Client: The surface this minibinder covers is a patch of strands and neighboring loops, rich in aromatic side chains, plus part of the C-terminal tail. The target is muscle M-line assembly protein unc-89 from Folsomia candida, possibly just one domain of it.

The target sequence is: MNTFSGFSSLILVLMVGGAWSHNCSNVVEIESQGLLNYLANVSFIAPHNFSGEWVMDMATDVEFTFLGGWSIWISNNPTQGKALFRSRKDDVEIKKGDLVTFRFRISWFKGEPQPEVISLVWDGVEICADNGKTVKDIKASRARRTLDNNRQSRGGHRRRMRLNVN

The 90-residue starting binder is: MSPEKLAKLAEMRDQLQEPWNALKEQAEGPFDPANLTDGQVEQLLSFIRRFLKRHGLTADEALEYLDAKDGPRTQAARFFRALVEEVRAE

In silico complex, binder last:
Amino acid sequence: MNTFSGFSSLILVLMVGGAWSHNCSNVVEIESQGLLNYLANVSFIAPHNFSGEWVMDMATDVEFTFLGGWSIWISNNPTQGKALFRSRKDDVEIKKGDLVTFRFRISWFKGEPQPEVISLVWDGVEICADNGKTVKDIKASRARRTLDNNRQSRGGHRRRMRLNVN
Amino acid sequence: MSPEKLAKLAEMRDQLQEPWNALKEQAEGPFDPANLTDGQVEQLLSFIRRFLKRHGLTADEALEYLDAKDGPRTQAARFFRALVEEVRAE
């Protein structure tokens, strides 16, 4: 009576069930590694048809300083390791099964750990999650920094700074 | 100004250069700092505020450094100076 294999099989099913979450390292490829920044390519298969301006939520395991990209607009919460990407075009047409790709560059403070992407959610659909990092590591950092990002998220009523000094 | 503060302000200036270069590469069409979004400008202001606070530096010290090292010679130099002026004015 080797019924312990049955319990082990049930445990393996639960562990395999967790494996149906895509690893973010399969979606995010570092194209260029700098000292305090990297250039990344995001590539994933569209899970459904889409028309309009798409949105992607990104989370990193630690804070960052700068985030920018090509063909996208970015709003972000750097001290919480959060970003919202939007397509710059508002008339994008995507079919289920299409390859969706874009690039971003992310930076961090000298002496701080390099941010790794731990979650991507495209149009409400999880593309990847939890690349071996835990939510606990993020929660502690997030709680301390929420106030600074409330100032940043209210920037819509601030006067636009004049930076052209030709 | 102490050598330690000068070294930190040089680090701040160096760490601003990469996002400046990235903003130029990511621009659609000719790059113009006047066309940066409020969000892009806020990221840069936030970095300066966080850097100065972390290292016990003031915006006045940062302006002194930038005026001595960069002057008004490049668009980047004028842009960084304008950012520090904005932080000081807060």

Consultant: The structures are computed, so every effect on binding is a prediction rather than a measurement. Each round makes swaps in the best binder so far, the reference, and is judged against it.

Client: What does F51Q do?

Consultant: Predicted affinity is far lower. Binder Phe51, in helix 2, rests against target Phe109, and with glutamine there is no reliable binding pose. A polar amide is probably a poor substitute for ring-against-ring packing. The starting design stays the reference.

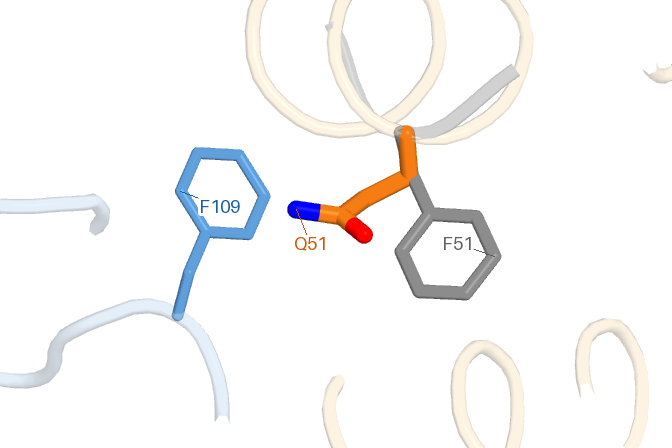
F51Q is shown beside target Phe109, with the old side chain gray, the new one orange and target residues blue. These views use one predicted model apiece and draw its polar contacts as dashes; some don't hold up in repeat predictions, and the text doesn't count them.

Client: And L44Y/R50N?

Consultant: The pair is predicted to be severely damaging and is dropped. Binder Leu44 touches target Phe66, while binder Arg50 forms a salt bridge with target Glu63, hydrogen-bonds to the Phe64 backbone and lies against Phe109. The variant cannot be placed confidently. Asparagine lacks arginine's reach and charge, and tyrosine may crowd its site, so either could be responsible.

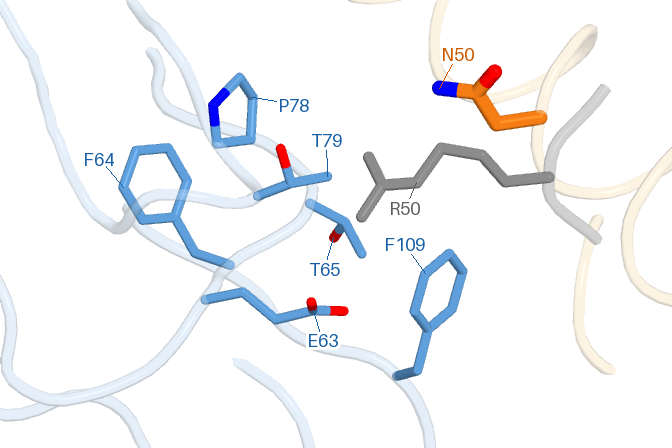
R50N is shown with target Glu63, Phe64 and Phe109.

Client: How does P19D fare?

Consultant: Predicted binding is greatly reduced, so the reference stands. Binder Pro19, in helix 1, sits on target Phe66, and the aspartate variant finds no dependable pose. In this design, placing a charge against that ring may cost too much.

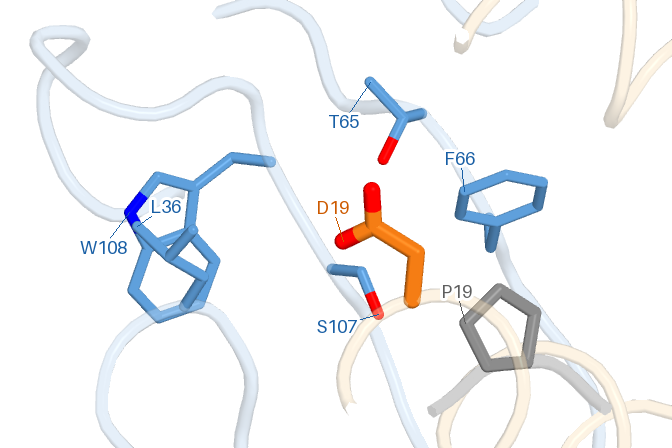
P19D is shown near target Leu36, Phe66 and Trp108.

Client: What about G39D?

Consultant: Predicted affinity is higher, and this becomes the reference. Binder Gly39 has no consistent partner, whereas Asp39 reaches from helix 2 to target Ser75, plausibly a good polar match. Binder Arg78 also gains a hydrogen bond to the target Asn166 backbone, although some contacts disappear, including the bond from binder Gln43 to target Asn76.

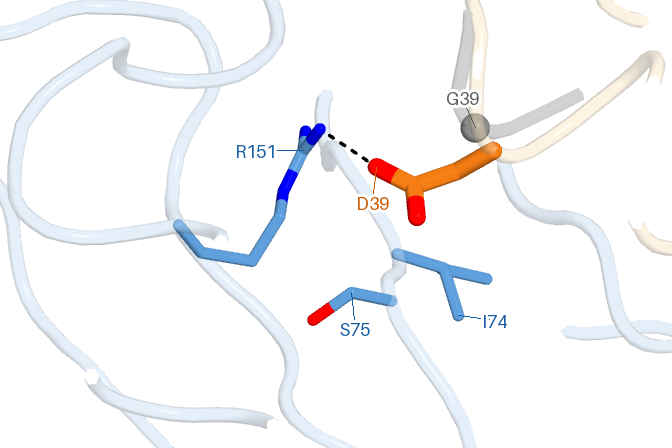
G39D is shown with target Ile74, Ser75 and Arg151.

Client: What happens with T37Q?

Consultant: It is predicted to be highly damaging and is discarded. Both side chains at this binder loop position lean on target Trp73, but with glutamine the pose shifts and binder Arg78 loses its bond to target Asn166. Other contacts form, yet the longer side chain may not fit the original arrangement.

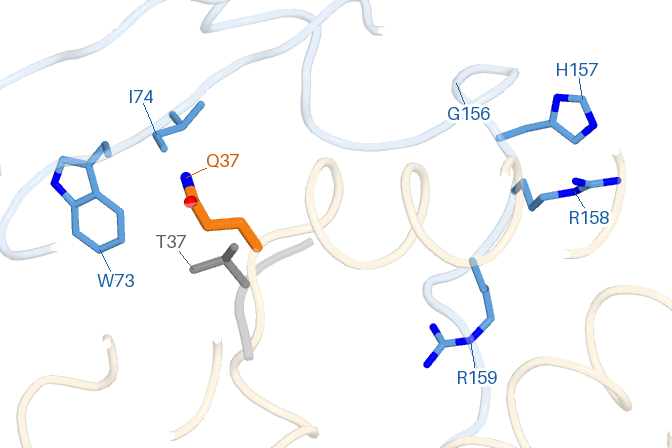
T37Q is shown near target Trp73, Ile74 and Arg158.

Client: And Q15R/Q26M?

Consultant: Predicted binding is sharply reduced, leaving the reference as it is. Binder Gln15 contacts target Leu36 and the Lys110 backbone, and binder Gln26 lies over target Gly68, Gly69 and Trp70. No convincing pose emerges for the variant. Methionine may suit the exposed glycine backbone less well than an amide does, but this round cannot separate the swaps.

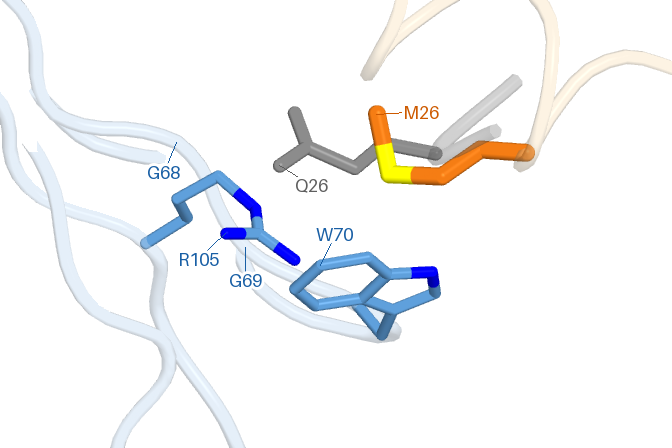
Q26M is shown with target Gly68, Gly69, Trp70 and Arg105.

Client: What does R54K give?

Consultant: Much lower predicted affinity, so arginine stays. Binder Arg54 forms salt bridges with target Glu63 and Glu112 and presses against Phe109. Lysine keeps only the Glu112 bridge. Charge alone seems insufficient where arginine's broad, flat end can also cover an aromatic ring.

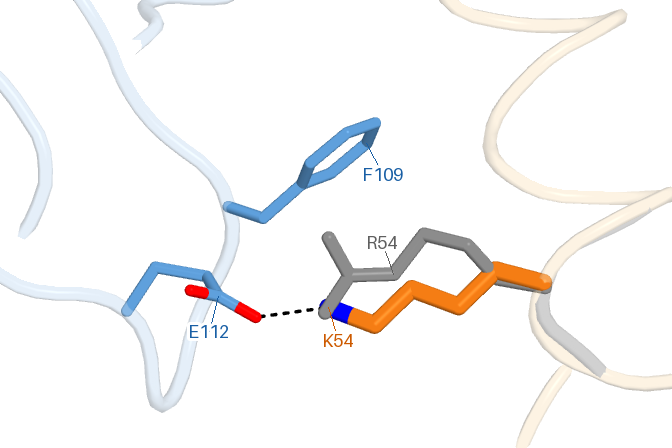
R54K is shown with target Phe109 and Glu112.

Client: How about T37I?

Consultant: Predicted binding is reduced, and threonine is retained. Isoleucine still meets target Trp73, but binder Arg78 again loses its bond to target Asn166. Since glutamine also falls short, the position may prefer a side chain that is both small and polar.

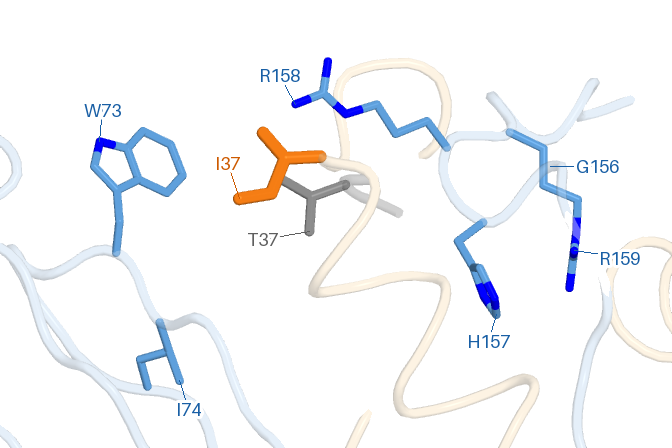
T37I is shown near target Trp73, Ile74 and Arg158.

Client: What comes of Q15R/A22W?

Consultant: The pair is predicted to be advantageous and makes the new reference. Binder Ala22 only grazes target Arg105, while Trp22 spreads across target Asn37, Phe66, Arg105 and Ser107. Binder Arg15 keeps the contact with target Leu36 and bonds to the backbone of Trp108 instead of Lys110. The large ring filling unused space is an appealing explanation, though neither swap is tested alone.

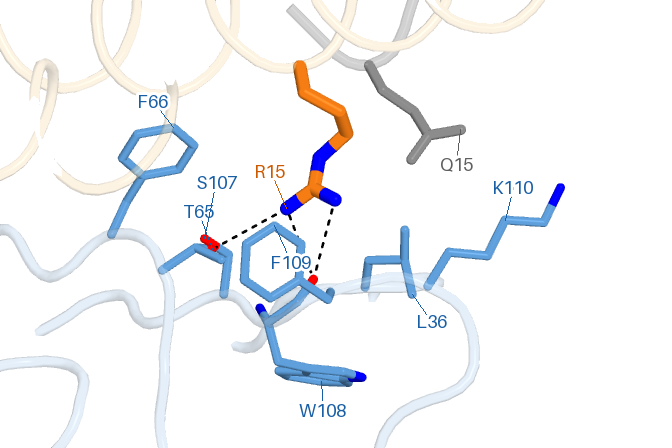
Q15R is shown with target Leu36, Trp108 and Lys110.

Client: And R54F/E86N?

Consultant: Predicted affinity is far lower, and neither swap is kept. The variant has no trustworthy pose. Binder Glu86 has no regular partner to lose, so suspicion falls on position 54: phenylalanine cannot reproduce arginine's salt bridge to target Glu112 or its hydrogen bond to the Lys110 backbone.

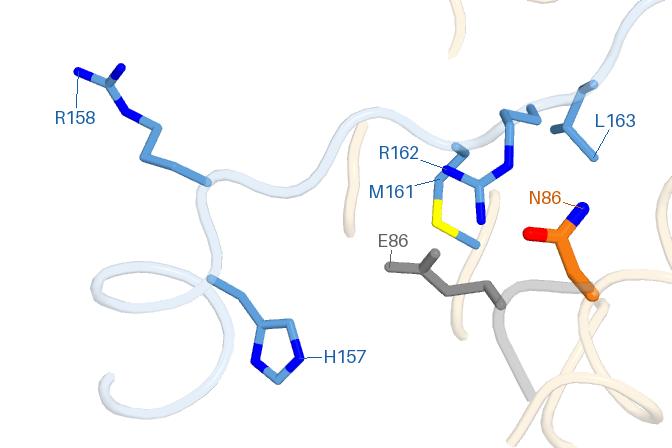
E86N is shown near target Met161, Arg162 and Leu163.

Client: What about D38A/E86R?

Consultant: Predicted binding is essentially unchanged, so the reference holds. Binder position 38 trades a faint contact with target Arg158 for packing against Met161, and binder Arg86 just brushes target Leu163. Elsewhere, binder Asn35 gains a hydrogen bond to target Arg162 while binder Asp39 loses its bond to target Ser75, changes that may cancel.

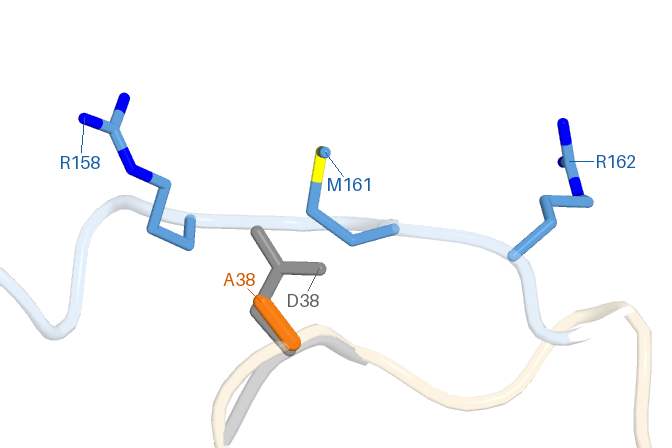
D38A is shown with target Arg158, Met161 and Arg162.

Client: How does Q43T/R49W do?

Consultant: It is predicted to be very damaging and is set aside. Binder Gln43 nestles against target Phe66 and Leu67 and hydrogen-bonds to the Leu67 backbone, whereas binder Arg49 makes no lasting contact. The variant's placement is uncertain. Threonine may be too short to reach that strand, though the added tryptophan could also interfere.

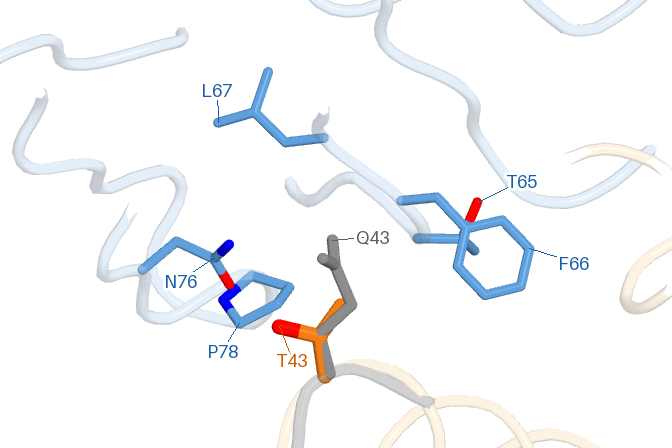
Q43T is shown with target Phe66, Leu67 and Asn76.

Client: And R78Y/E90Q?

Consultant: Predicted affinity is lower, so both are left behind. In this reference, binder Arg78 only skims target Asn166, and tyrosine similarly skims Asn164. Binder position 90 has no stable contact either way. The contacts do not explain the decline.

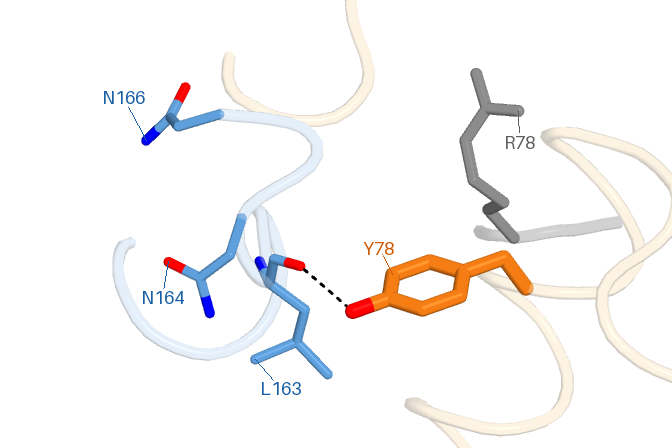
R78Y is shown near target Leu163, Asn164 and Asn166.

Client: What follows from L36Q/E86W?

Consultant: Predicted binding is reduced, and the reference stays. Neither original binder residue engages the target steadily. Now binder Trp86 lies on target Met161 and Leu163, and binder Gln36 lightly touches target Arg160 and Met161. These gains leave the result unexplained, and they show that added contact need not make a better design.

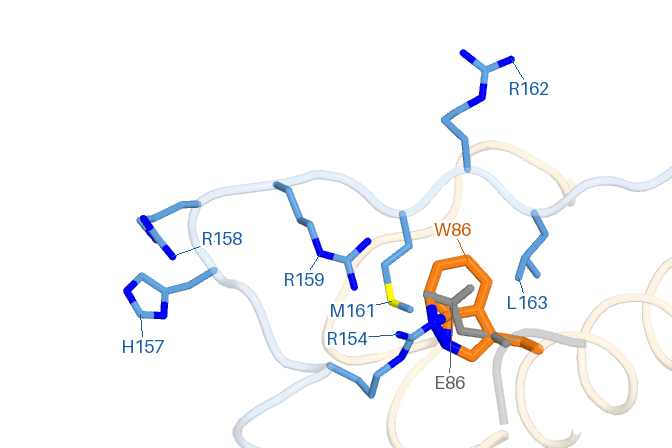
E86W is shown with target Met161, Arg162 and Leu163.

Client: What about A34L/E90V?

Consultant: Predicted affinity is much lower, and the pair is rejected. Binder Ala34 scarcely reaches target Arg162, binder Glu90 has no settled partner, and the variant lacks a credible pose. Such sparse contacts offer no clear cause.

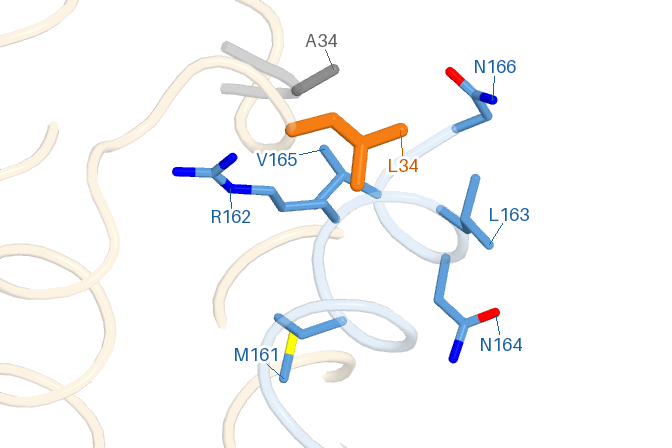
A34L is shown beside the target tail from Met161 to Asn166.

Client: And Q43S/A82G?

Consultant: Predicted binding is strongly reduced, so neither carries forward. Binder Ser43 loses glutamine's hydrogen bond to the target Leu67 backbone and only grazes Thr65, Phe66 and Asn76. Binder position 82 stays marginal to the interface. As with threonine, lost reach at 43 is a likely cause, although glycine could also loosen helix 4.

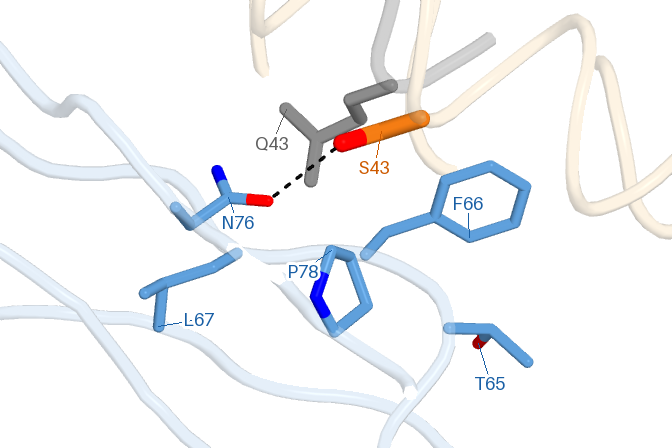
Q43S is shown with target Thr65, Phe66, Leu67 and Asn76.

Client: How does P19D/V41I fare?

Consultant: Predicted binding is improved, and both swaps enter the reference. Binder Ile41 settles against target Met161, which the shorter valine hardly reaches, and binder Asp19 keeps proline's contact with target Phe66. Binder Leu23 now meets that ring as binder Leu44 and Phe47 leave it, and binder Glu25 and Gln26 gain hydrogen bonds to target Trp70 and Gly68, respectively.

P19D alone is predicted to be severely damaging in the starting design, so context matters. Ile41 or the swaps adopted since, including nearby binder Trp22, may accommodate it, but nothing shows that aspartate itself helps.

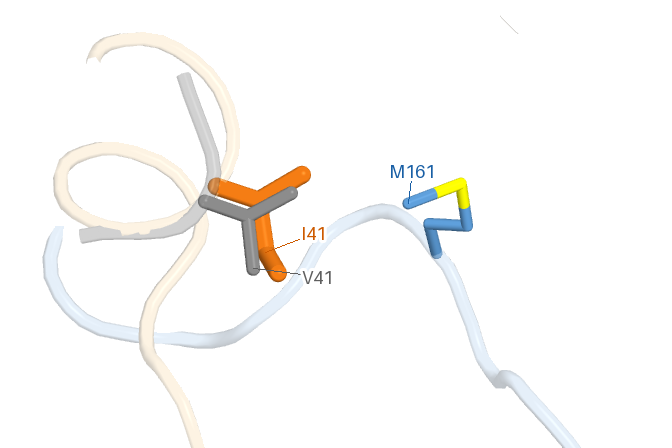
V41I is shown with target Met161.

Client: What does G29E/Q75L do?

Consultant: It is predicted to be tolerated, with no clear gain, so the reference remains. Binder position 29 has no persistent contact before or after. Binder Gln75 rests on target Val165 and hydrogen-bonds to Asn166, while leucine merely brushes Val165. That tail bond therefore appears dispensable.

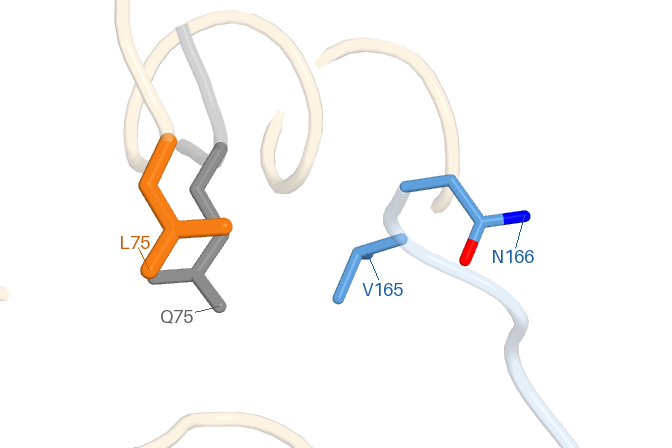
Q75L is shown with target Val165 and Asn166.

Client: Which design is best overall?

Consultant: The one carrying Q15R/P19D/A22W/G39D/V41I. Its predicted affinity is far higher than the starting design's, and its interface is modeled with confidence.

Its sequence is: MSPEKLAKLAEMRDRLQEDWNWLKEQAEGPFDPANLTDDQIEQLLSFIRRFLKRHGLTADEALEYLDAKDGPRTQAARFFRALVEEVRAE

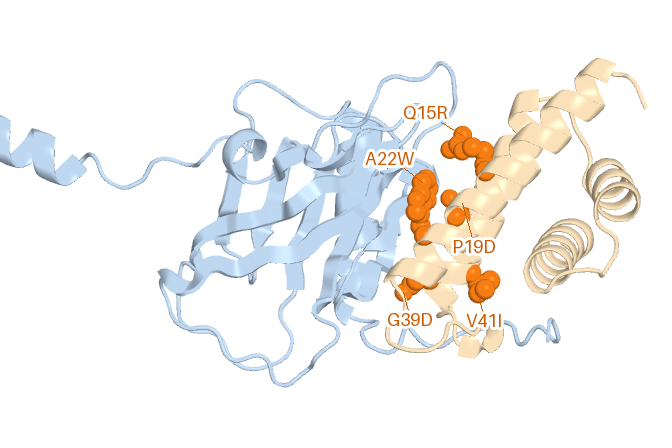
The whole final complex is shown with the target pale blue, the binder pale orange and side chains that differ from the start as orange spheres.

Client: So what does this target want from a binder?

Consultant: The predictions favor covering target Phe66 and Phe109 while long polar side chains reach the surrounding backbone and acidic residues. On binder helix 2, that means aromatic Phe47 and Phe51, glutamine at 43 for the target Leu67 backbone, and arginines at 50 and 54 for target Glu63 and Glu112. On binder helix 1, the favored design has bulky Trp22 over target Phe66, with Arg15 and Gln26 bonding to target backbone. Compact Thr37, polar Asp39 and hydrophobic Ile41 round out the binder's face, though among the adopted swaps only G39D shows a predicted benefit in isolation.

The predictions argue against glutamine at binder position 51, lysine at 54 and larger residues at 37, and, from paired swaps, against shortening 43 or 50. They give little reason to pursue the target's tail through binder position 86, and they support aspartate at 19 only alongside the other adopted swaps.